User: The target is a histidine triad nucleotide-binding protein from Pseudomonadota.

Target sequence: MSDTQFDANCIFCKIVKGEIPAKKVYEDDYAVVFHDINPQAEVHLLAIPKRHIVSTKELTDAETETIGRVMVAATKAALALGLDDGWRTIINTGRIGRQEVMHLHVHILGGSKVLPAMVKW

Starting minibinder: SAEAEARRKVVELVDLALRQHLRPEYIRAYARTLLEHLAEKDPRVTPAVIRRLMRVADRMIEEARRQ

Computed backbone of the complex, before any changes:
């Protein structure tokens, strides 16, 4: 929708505004990257657009720069935390994808050990 | 009062999180983090205030579970 959209009923929008504190690792004009409050790996980050975009289903050509900036921000944060040997990136979309917060967020999962396999060949 | 303001913020946060169906452990973690952040800015938000307001959050979570 608009590039500056804010939803007062969204926890992640409140984190962007600083109304709910978060352990931020990286921030620029487009994105915030912060630690998940209940991490599922040694390092568990969430990279989010500052605009309220509900999910990847709402992405159009108009959001190309924003989503690109979010992905780059996720990379910068992961490298800043020393994940030089890689990490897993997950974007859950909608009910089937088990998206819990309806503000697009990119999970970064990493640490010193190889992560569990997700799928079989 | 400082406690009344902190209470409003915690209740708003917990209510919002419940409406978004966040799991209880996430709601508790966010509520505590918010209260600790407020205490850093205002010494009138004491450990006793935090304990009381965490009990408010826990009660809200339990009431929502029963529905």
């Amino acid at each position: 929708m608009s590039d500056t959209q804010f939803d007062a009923n969204c926890i992640f929008c409140k984190i962007v505004k600083g109304e709910i504190p978060a352990k931020k690792v990286y921030e620029d004009d487009y994105a915030v990257v912060f630690h998940d409050i209940n991490p599922q790996a040694e390092v568990h980050l969430l990279a989010i657009p500052k605009r309220h975009i509900v999910s990847t289903k709402e992405l159009t050509d108009a959001e190309t720069e924003t989503i690109g900036r979010v992905m780059v921000a996720a990379t910068k944060a992961a490298l800043a935390l020393g994940l030089d040997d890689g990490w897993r990136t997950i974007i859950n979309t909608g009910r089937i994808g088990r998206q819990e917060v309806m503000h697009l967020h990119v999970h970064i999962l990493g640490g010193s050990k190889v992560l569990p396999a997700m799928v079989k060949w | 009062s400082a406690e009344a303001e902190a209470r409003r913020k915690v209740v708003e946060l917990v209510d919002l999180a419940l409406r978004q169906h966040l799991r209880p452990e996430y709601i508790r973690a966010y509520a505590r983090t918010l209260l600790e952040h407020l205490a850093e800015k205002d010494p009138r938000v004491t450990p006793a205030v935090i304990r009381r307001l965490m009990r408010v959050a826990d009660r809200m979570i339990e009431e929502a579970r029963r529905q």

Reply: All structures and outcomes here are computed, so real binding may differ.

User: The first step mutates the binder's second helix: tyrosine 26 to arginine and threonine 33 to glutamine. Tyr26 rests against target Ile37 and Asn38, and Thr33 against target Pro21 and Ile37. Does this impair binding?

Reply: No, predicted binding improves greatly, and this becomes the parent. Arg26 keeps the old contacts and adds salt bridges to target Asp36 and Glu100. Gln33 hydrogen-bonds to the target's backbone at Pro21 while still touching Ile37. Either new polar interaction could explain the gain.

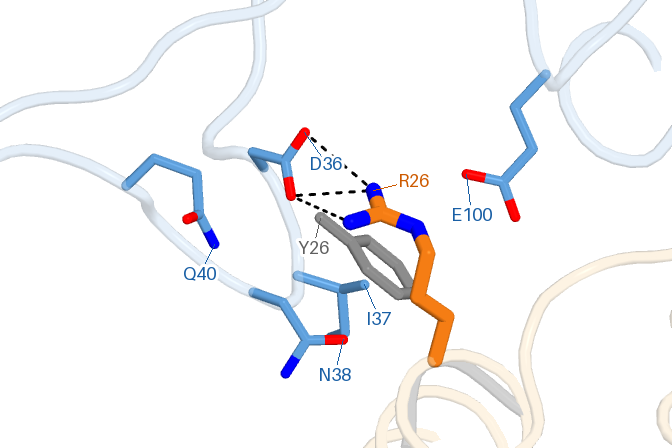
Tyrosine 26 to arginine near target Asp36, Ile37, Asn38 and Glu100, with the old side chain gray, the new one orange and target residues blue. Dashes in these pictures mark polar contacts in a single prediction; the description keeps to bonds found in a majority of the models.

User: In the binder's loop, Leu22 touches target Val101, and Arg23 makes a salt bridge and a backbone hydrogen bond with target Glu100. Is leucine 22 to asparagine with arginine 23 to tyrosine better, worse or a tie?

Reply: Much worse, by prediction. Asn22 only grazes the target, and Tyr23 lies against Glu100 without either polar bond. Giving up a hydrophobic contact and a charge pair together probably accounts for it.

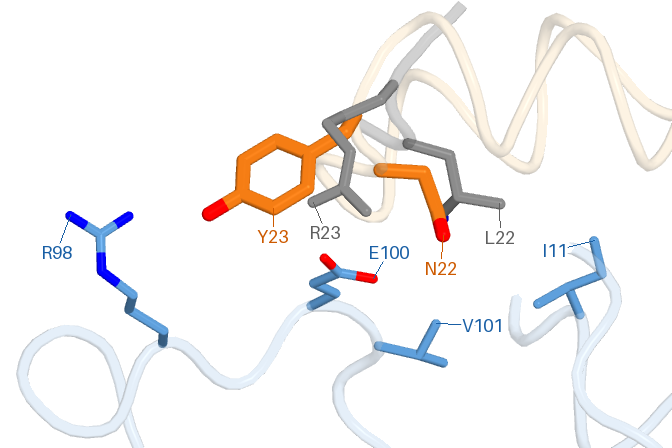
Arginine 23 to tyrosine and leucine 22 to asparagine, near target Glu100 and Val101.

User: I'm planning leucine 13 to tryptophan and tyrosine 30 to valine. Leu13, in the binder's first helix, touches target Ile20, and Tyr30 meets target Ile11, Ile15 and Ile37. What happens to binding?

Reply: Predicted binding falls sharply, and the binder cannot be placed reliably on the target. Valine may be too short to cover those isoleucines, or tryptophan too bulky for its place.

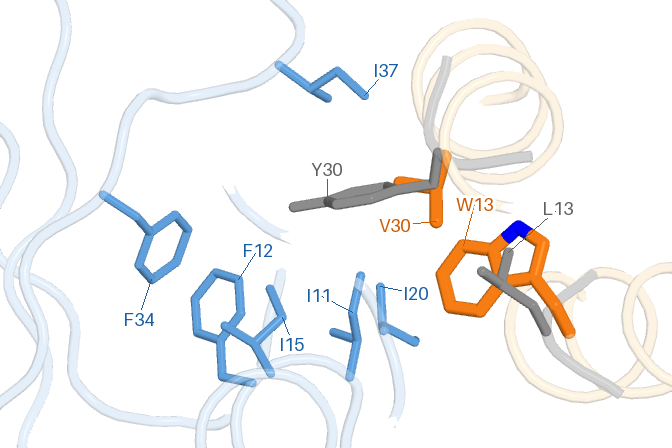
Tyrosine 30 to valine and leucine 13 to tryptophan, near target Ile11, Ile15, Ile20 and Ile37.

User: Binder Gln20 touches target Cys10 and hydrogen-bonds to the backbone of target Ile11, while Leu22 meets target Val101. Do glutamine 20 to methionine and leucine 22 to tyrosine make a better binder?

Reply: No, a far worse one in the prediction. Met20 lies against target Asn9, Tyr22 touches target Ile11 and Val101, and binder Tyr30 loses target Ile15. The packing around Ile11 seems disturbed, though this pair alone cannot show which mutation is responsible.

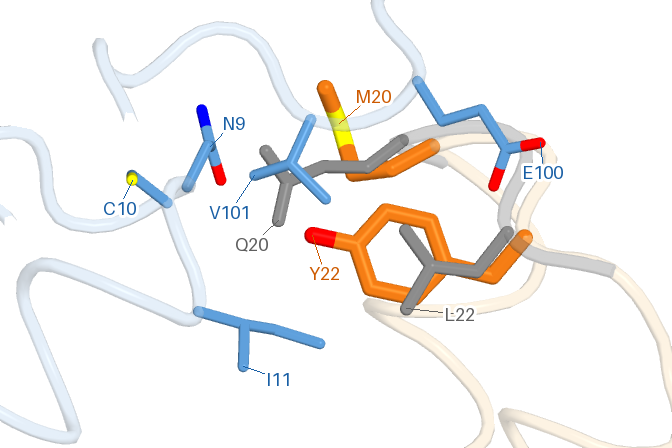
Glutamine 20 to methionine and leucine 22 to tyrosine, near target Asn9, Cys10, Ile11 and Val101.

User: Binder Arg19 hydrogen-bonds to target Asn9, and Tyr30 covers target Ile11, Ile15 and Ile37. Briefly: arginine 19 to glutamate plus tyrosine 30 to valine, and binding?

Reply: Severely impaired, according to the model, with no trustworthy bound arrangement. Both variants carrying Val30 end this way, which suggests the isoleucines need a large partner, but the charge reversal could also contribute.

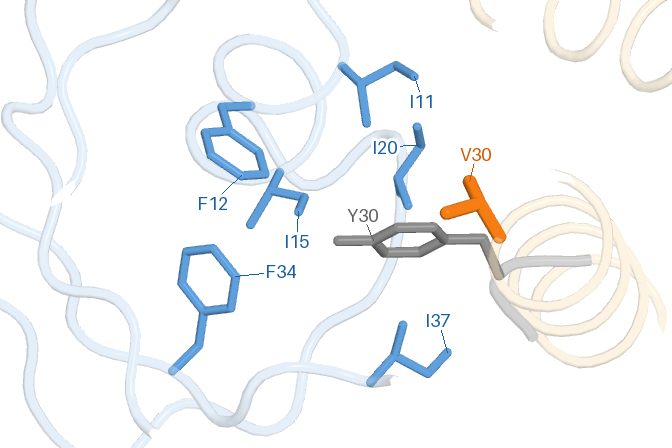
Tyrosine 30 to valine, near target Ile11, Ile15 and Ile37.

User: Binder Leu16 sits against target Asn9, Ile11 and Lys14. Arg26 pairs with target Asp36 and Glu100 and touches Ile37 and Asn38. Would leucine 16 to histidine with arginine 26 to glutamine be worth keeping?

Reply: No, predicted binding declines steeply. His16 retains Asn9 and Lys14 but loses Ile11, plausibly because its polar ring suits that hydrophobic side chain poorly. Gln26 makes no salt bridges and hardly reaches the target. The blame cannot be divided between them.

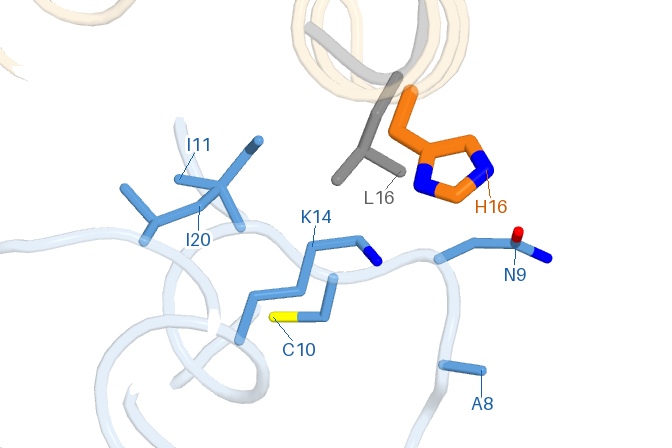
Leucine 16 to histidine, near target Asn9, Ile11 and Lys14.

User: Binder Arg19 hydrogen-bonds to target Asn9, and Leu34, in the second helix, rests on target Pro21. Do arginine 19 to glutamine and leucine 34 to glycine impair binding?

Reply: Yes, binding is predicted to suffer. Gln19 finds no lasting partner, Gly34 scarcely meets Pro21, and binder Gln20 loses its hold on target Cys10 and Ile11. Glycine has no side chain to cover the proline and may also loosen the helix.

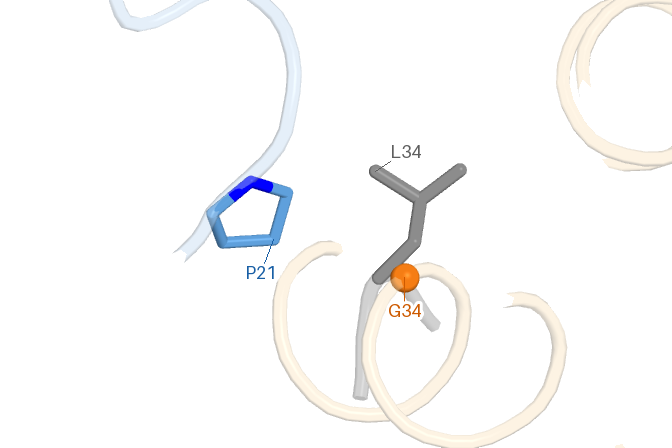
Leucine 34 to glycine, beside target Pro21.

User: Binder Gln20 contacts target Cys10 and the Ile11 backbone, while Glu25 just brushes target Asn38. Tag glutamine 20 to proline with glutamate 25 to glutamine: better, worse or tie.

Reply: Worse, as modelled. Gln25 remains marginal, and Pro20 gives up both contacts, only skimming target Glu100. Binder Arg23 also loses its backbone hydrogen bond with Glu100. Proline is the likelier culprit, since it could distort the end of the first helix and the adjoining loop.

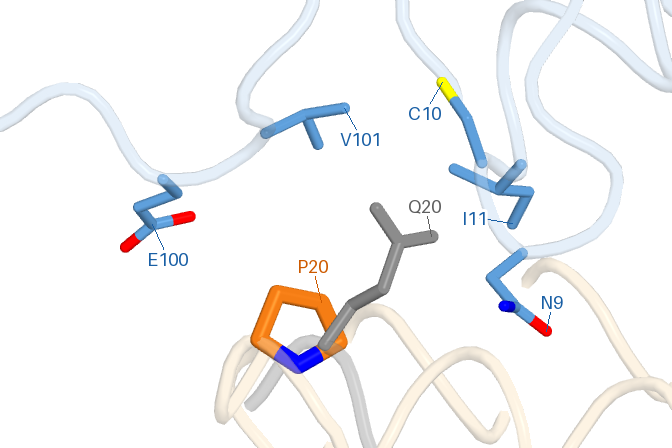
Glutamine 20 to proline, near target Cys10, Ile11 and Glu100.

User: Suppose I introduce leucine 22 to tyrosine alone, where the binder's leucine touches target Val101. What happens to binding?

Reply: It drops substantially in the prediction. Tyr22 reaches target Ile11 as well as Val101, but binder Gln20 loses Cys10 and Ile11, and Arg23 loses its backbone bond with Glu100. The larger ring apparently displaces its neighbours, and it could by itself explain the earlier loss alongside Met20.

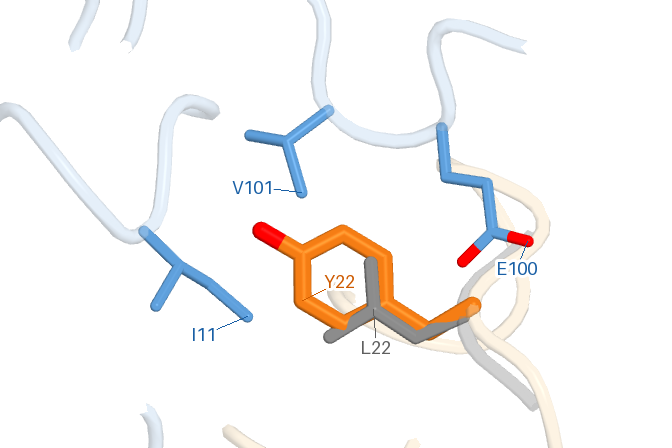
Leucine 22 to tyrosine, near target Ile11, Glu100 and Val101.

User: In the binder's second helix, Ile27 has no persistent target contact and Ala29 touches target Ile37. Do isoleucine 27 to valine and alanine 29 to glycine make a better binder?

Reply: No, it is predicted to be about the same, so the parent stays. Val27 remains out of contact, and Gly29 only grazes Ile37. The alanine's contribution may be small, or offset by new contacts from binder Gln20 and Arg26.

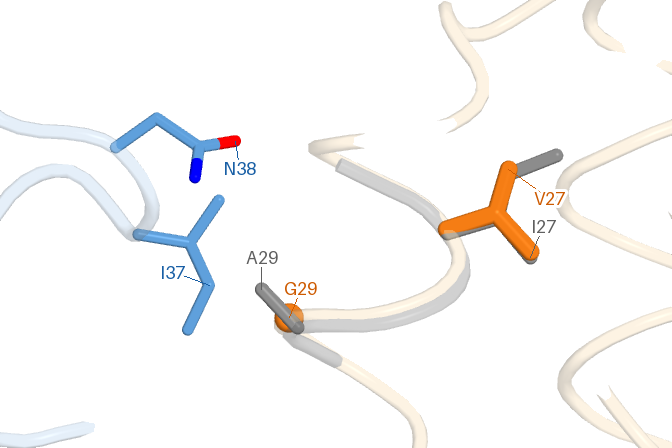
Alanine 29 to glycine and isoleucine 27 to valine, near target Ile37 and Asn38.

User: Glu12, in the binder's first helix, has no regular partner on the target. Briefly: glutamate 12 to tyrosine, and binding?

Reply: The model expects it to weaken. Tyr12 lies against target Lys14 and hydrogen-bonds to it, so the contacts do not explain the decline. Perhaps the glutamate offers a longer-range attraction to that lysine.

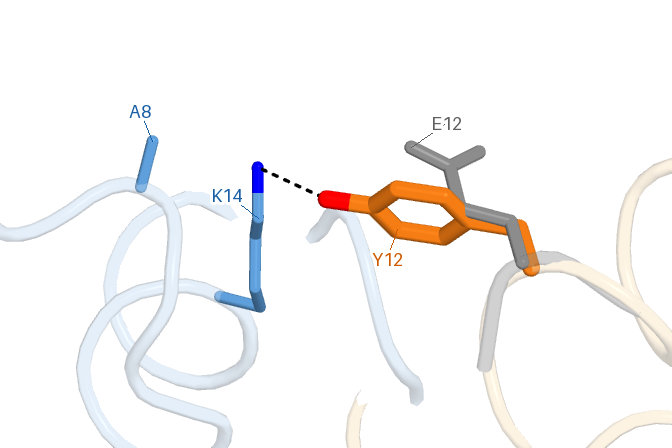
Glutamate 12 to tyrosine, near target Ala8 and Lys14.

User: Binder Leu13 touches target Ile20, and Arg26 bridges to target Asp36 and Glu100 beside Ile37 and Asn38. Would leucine 13 to lysine with arginine 26 to lysine be worth adopting?

Reply: No, predicted binding is far poorer, and no dependable docking emerges. Lys26 preserves the positive charge, whereas Lys13 puts a charge next to a hydrophobic surface. That makes Lys13 the stronger suspect, though neither is tested alone.

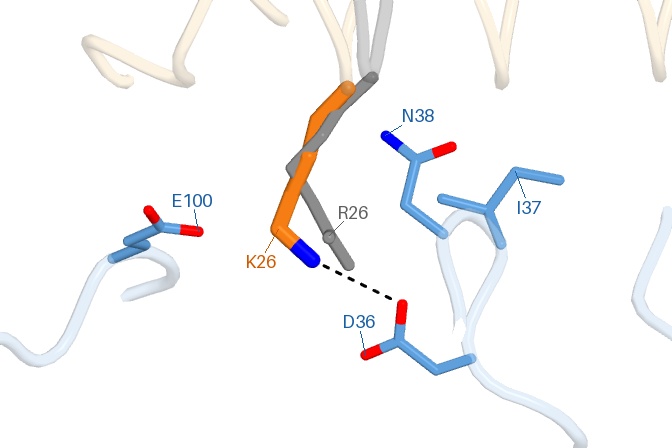
Arginine 26 to lysine, near target Asp36, Ile37, Asn38 and Glu100.

User: Does glutamine 20 to methionine alone impair binding? The binder's glutamine touches target Cys10 and hydrogen-bonds to the Ile11 backbone.

Reply: No, it improves predicted binding, and the variant becomes the parent. With Leu22 retained, Met20 nestles against Cys10 and Ile11. Its flexible, nonpolar side chain seems to gain more from packing than it loses with the hydrogen bond, a benefit hidden when it comes with Tyr22.

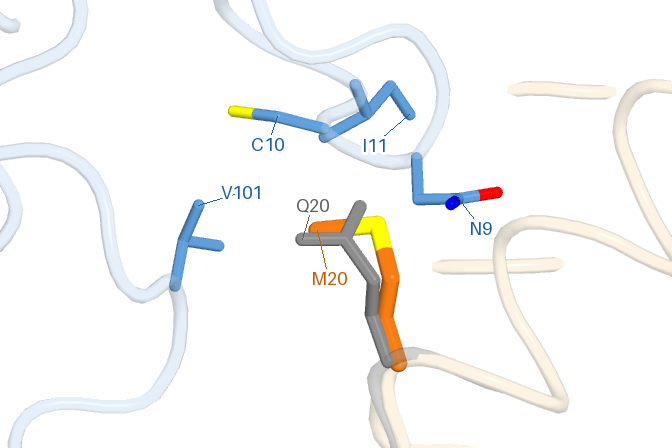
Glutamine 20 to methionine, near target Cys10, Ile11 and Val101.

User: In this parent, Arg26 has a salt bridge to target Asp36, and Tyr30 touches target Ile11 and Ile37. Better, worse or tie for arginine 26 to valine with tyrosine 30 to tryptophan?

Reply: Better, by prediction, and both mutations carry forward. Val26 gives up the salt bridge and makes only glancing contact, while Trp30 spans target Ile11, Ile15, Ile20 and Ile37. Binder Leu13, Met20 and Gln33 also pick up target Ile11, Val101 and Lys23, respectively. The broader ring probably drives the gain, although it is not isolated. Evidently the Arg26 salt bridge is dispensable here.

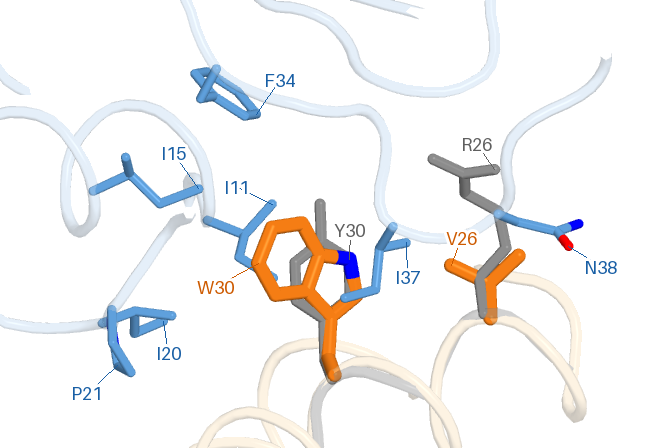
Tyrosine 30 to tryptophan and arginine 26 to valine, near target Ile11, Ile15, Ile20 and Ile37.

User: I'm considering leucine 13 to methionine and arginine 23 to isoleucine. Binder Leu13 now meets target Ile11 and Ile20, and Arg23 pairs with target Glu100. What happens to binding?

Reply: The prediction is a large decrease. Met13 keeps only Ile20, and Ile23 makes no stable contact. Binder Glu25 gains a hydrogen bond to target Asn38, but that seems too little to replace the lost packing and salt bridge.

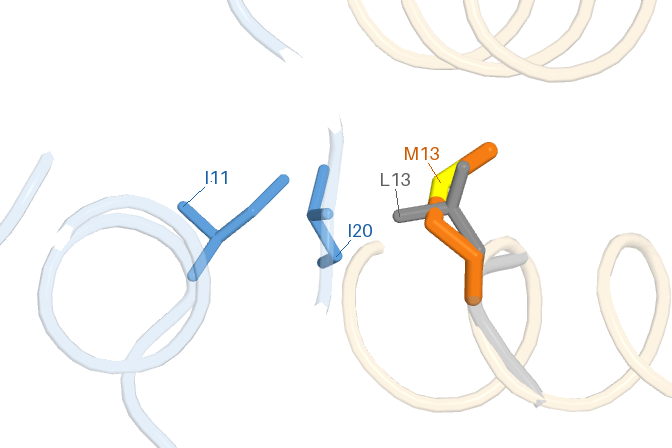
Leucine 13 to methionine, near target Ile11 and Ile20.

User: Binder Glu25 hardly touches target Asn38. Does glutamate 25 to lysine make a better binder?

Reply: No, predicted binding is essentially unchanged, and the parent stays. Lys25 brushes Asn38 just as lightly. The position probably lies too far toward the rim for its charge to matter.

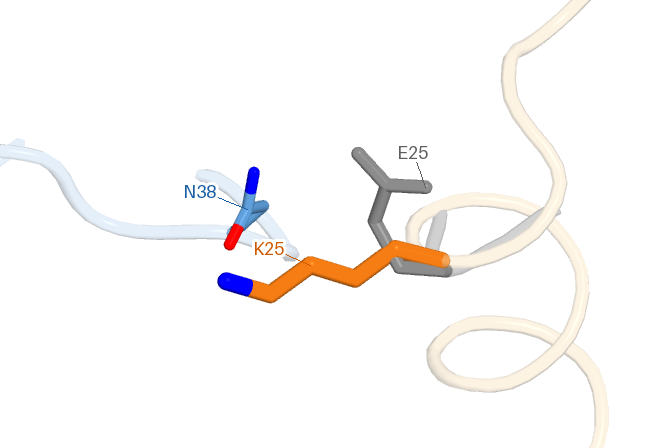
Glutamate 25 to lysine, beside target Asn38.

User: Binder Gln33 hydrogen-bonds to the backbone of target Pro21 and touches target Lys23 and Ile37, while Leu34 rests on Pro21. Briefly: glutamine 33 to leucine plus leucine 34 to valine, and binding?

Reply: Impaired, in the prediction. Leu33 retains Lys23 and Ile37 but cannot make the hydrogen bond, and Val34 still touches Pro21. The missing bond is a plausible cause, though valine's weaker preference for helices may contribute.

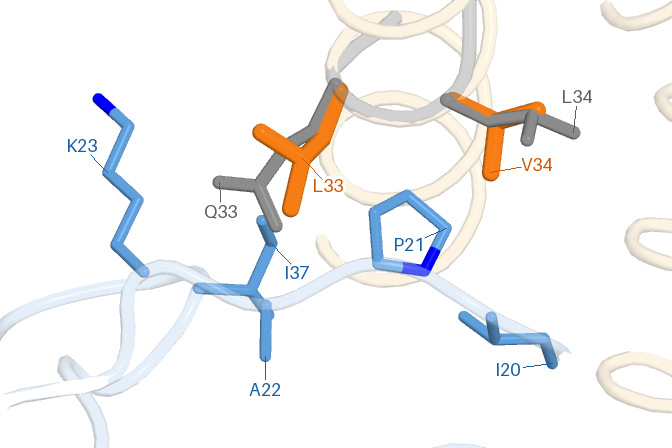
Glutamine 33 to leucine and leucine 34 to valine, near target Pro21, Lys23 and Ile37.

User: Which design is best overall, and what does this target want?

Reply: The best carries Met20, Val26, Trp30 and Gln33, and is predicted to bind far better than the starting design.

Final sequence: SAEAEARRKVVELVDLALRMHLRPEVIRAWARQLLEHLAEKDPRVTPAVIRRLMRVADRMIEEARRQ

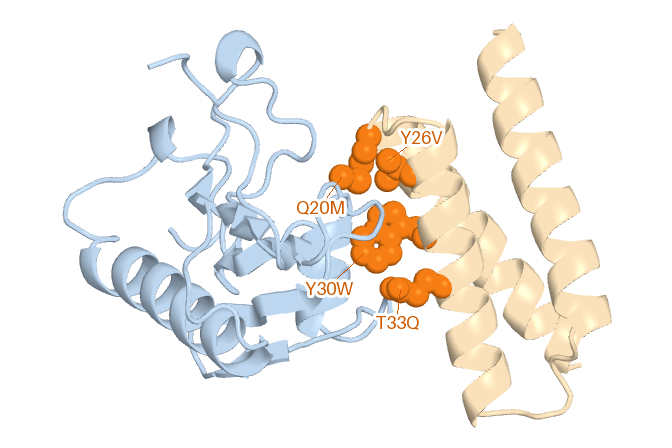
The whole final complex, with the target pale blue, the binder pale orange and side chains that differ from the start as orange spheres.

The predictions favor hydrophobic coverage of target Ile11, Ile15, Ile20 and Ile37, with a large aromatic at binder position 30 and leucines at 13 and 16. Methionine suits position 20, against target Cys10, Ile11 and Val101, while binder Leu34 and His37 cover target Pro21.

Around this core, they favor glutamine at binder position 33 for the target's Pro21 backbone, and arginines at 19 and 23 for target Asn9 and Glu100, though these preferences come from paired mutations. Binder positions 25, 27 and 29 tolerate the changes tried, and 26 needs no charge alongside Trp30.

The clearest things to avoid are tyrosines at binder positions 22 and 12, each predicted to weaken binding despite making new contacts. Paired mutations also argue against shrinking 30 or 34, putting proline at 20, or replacing the leucines at 13 and 16.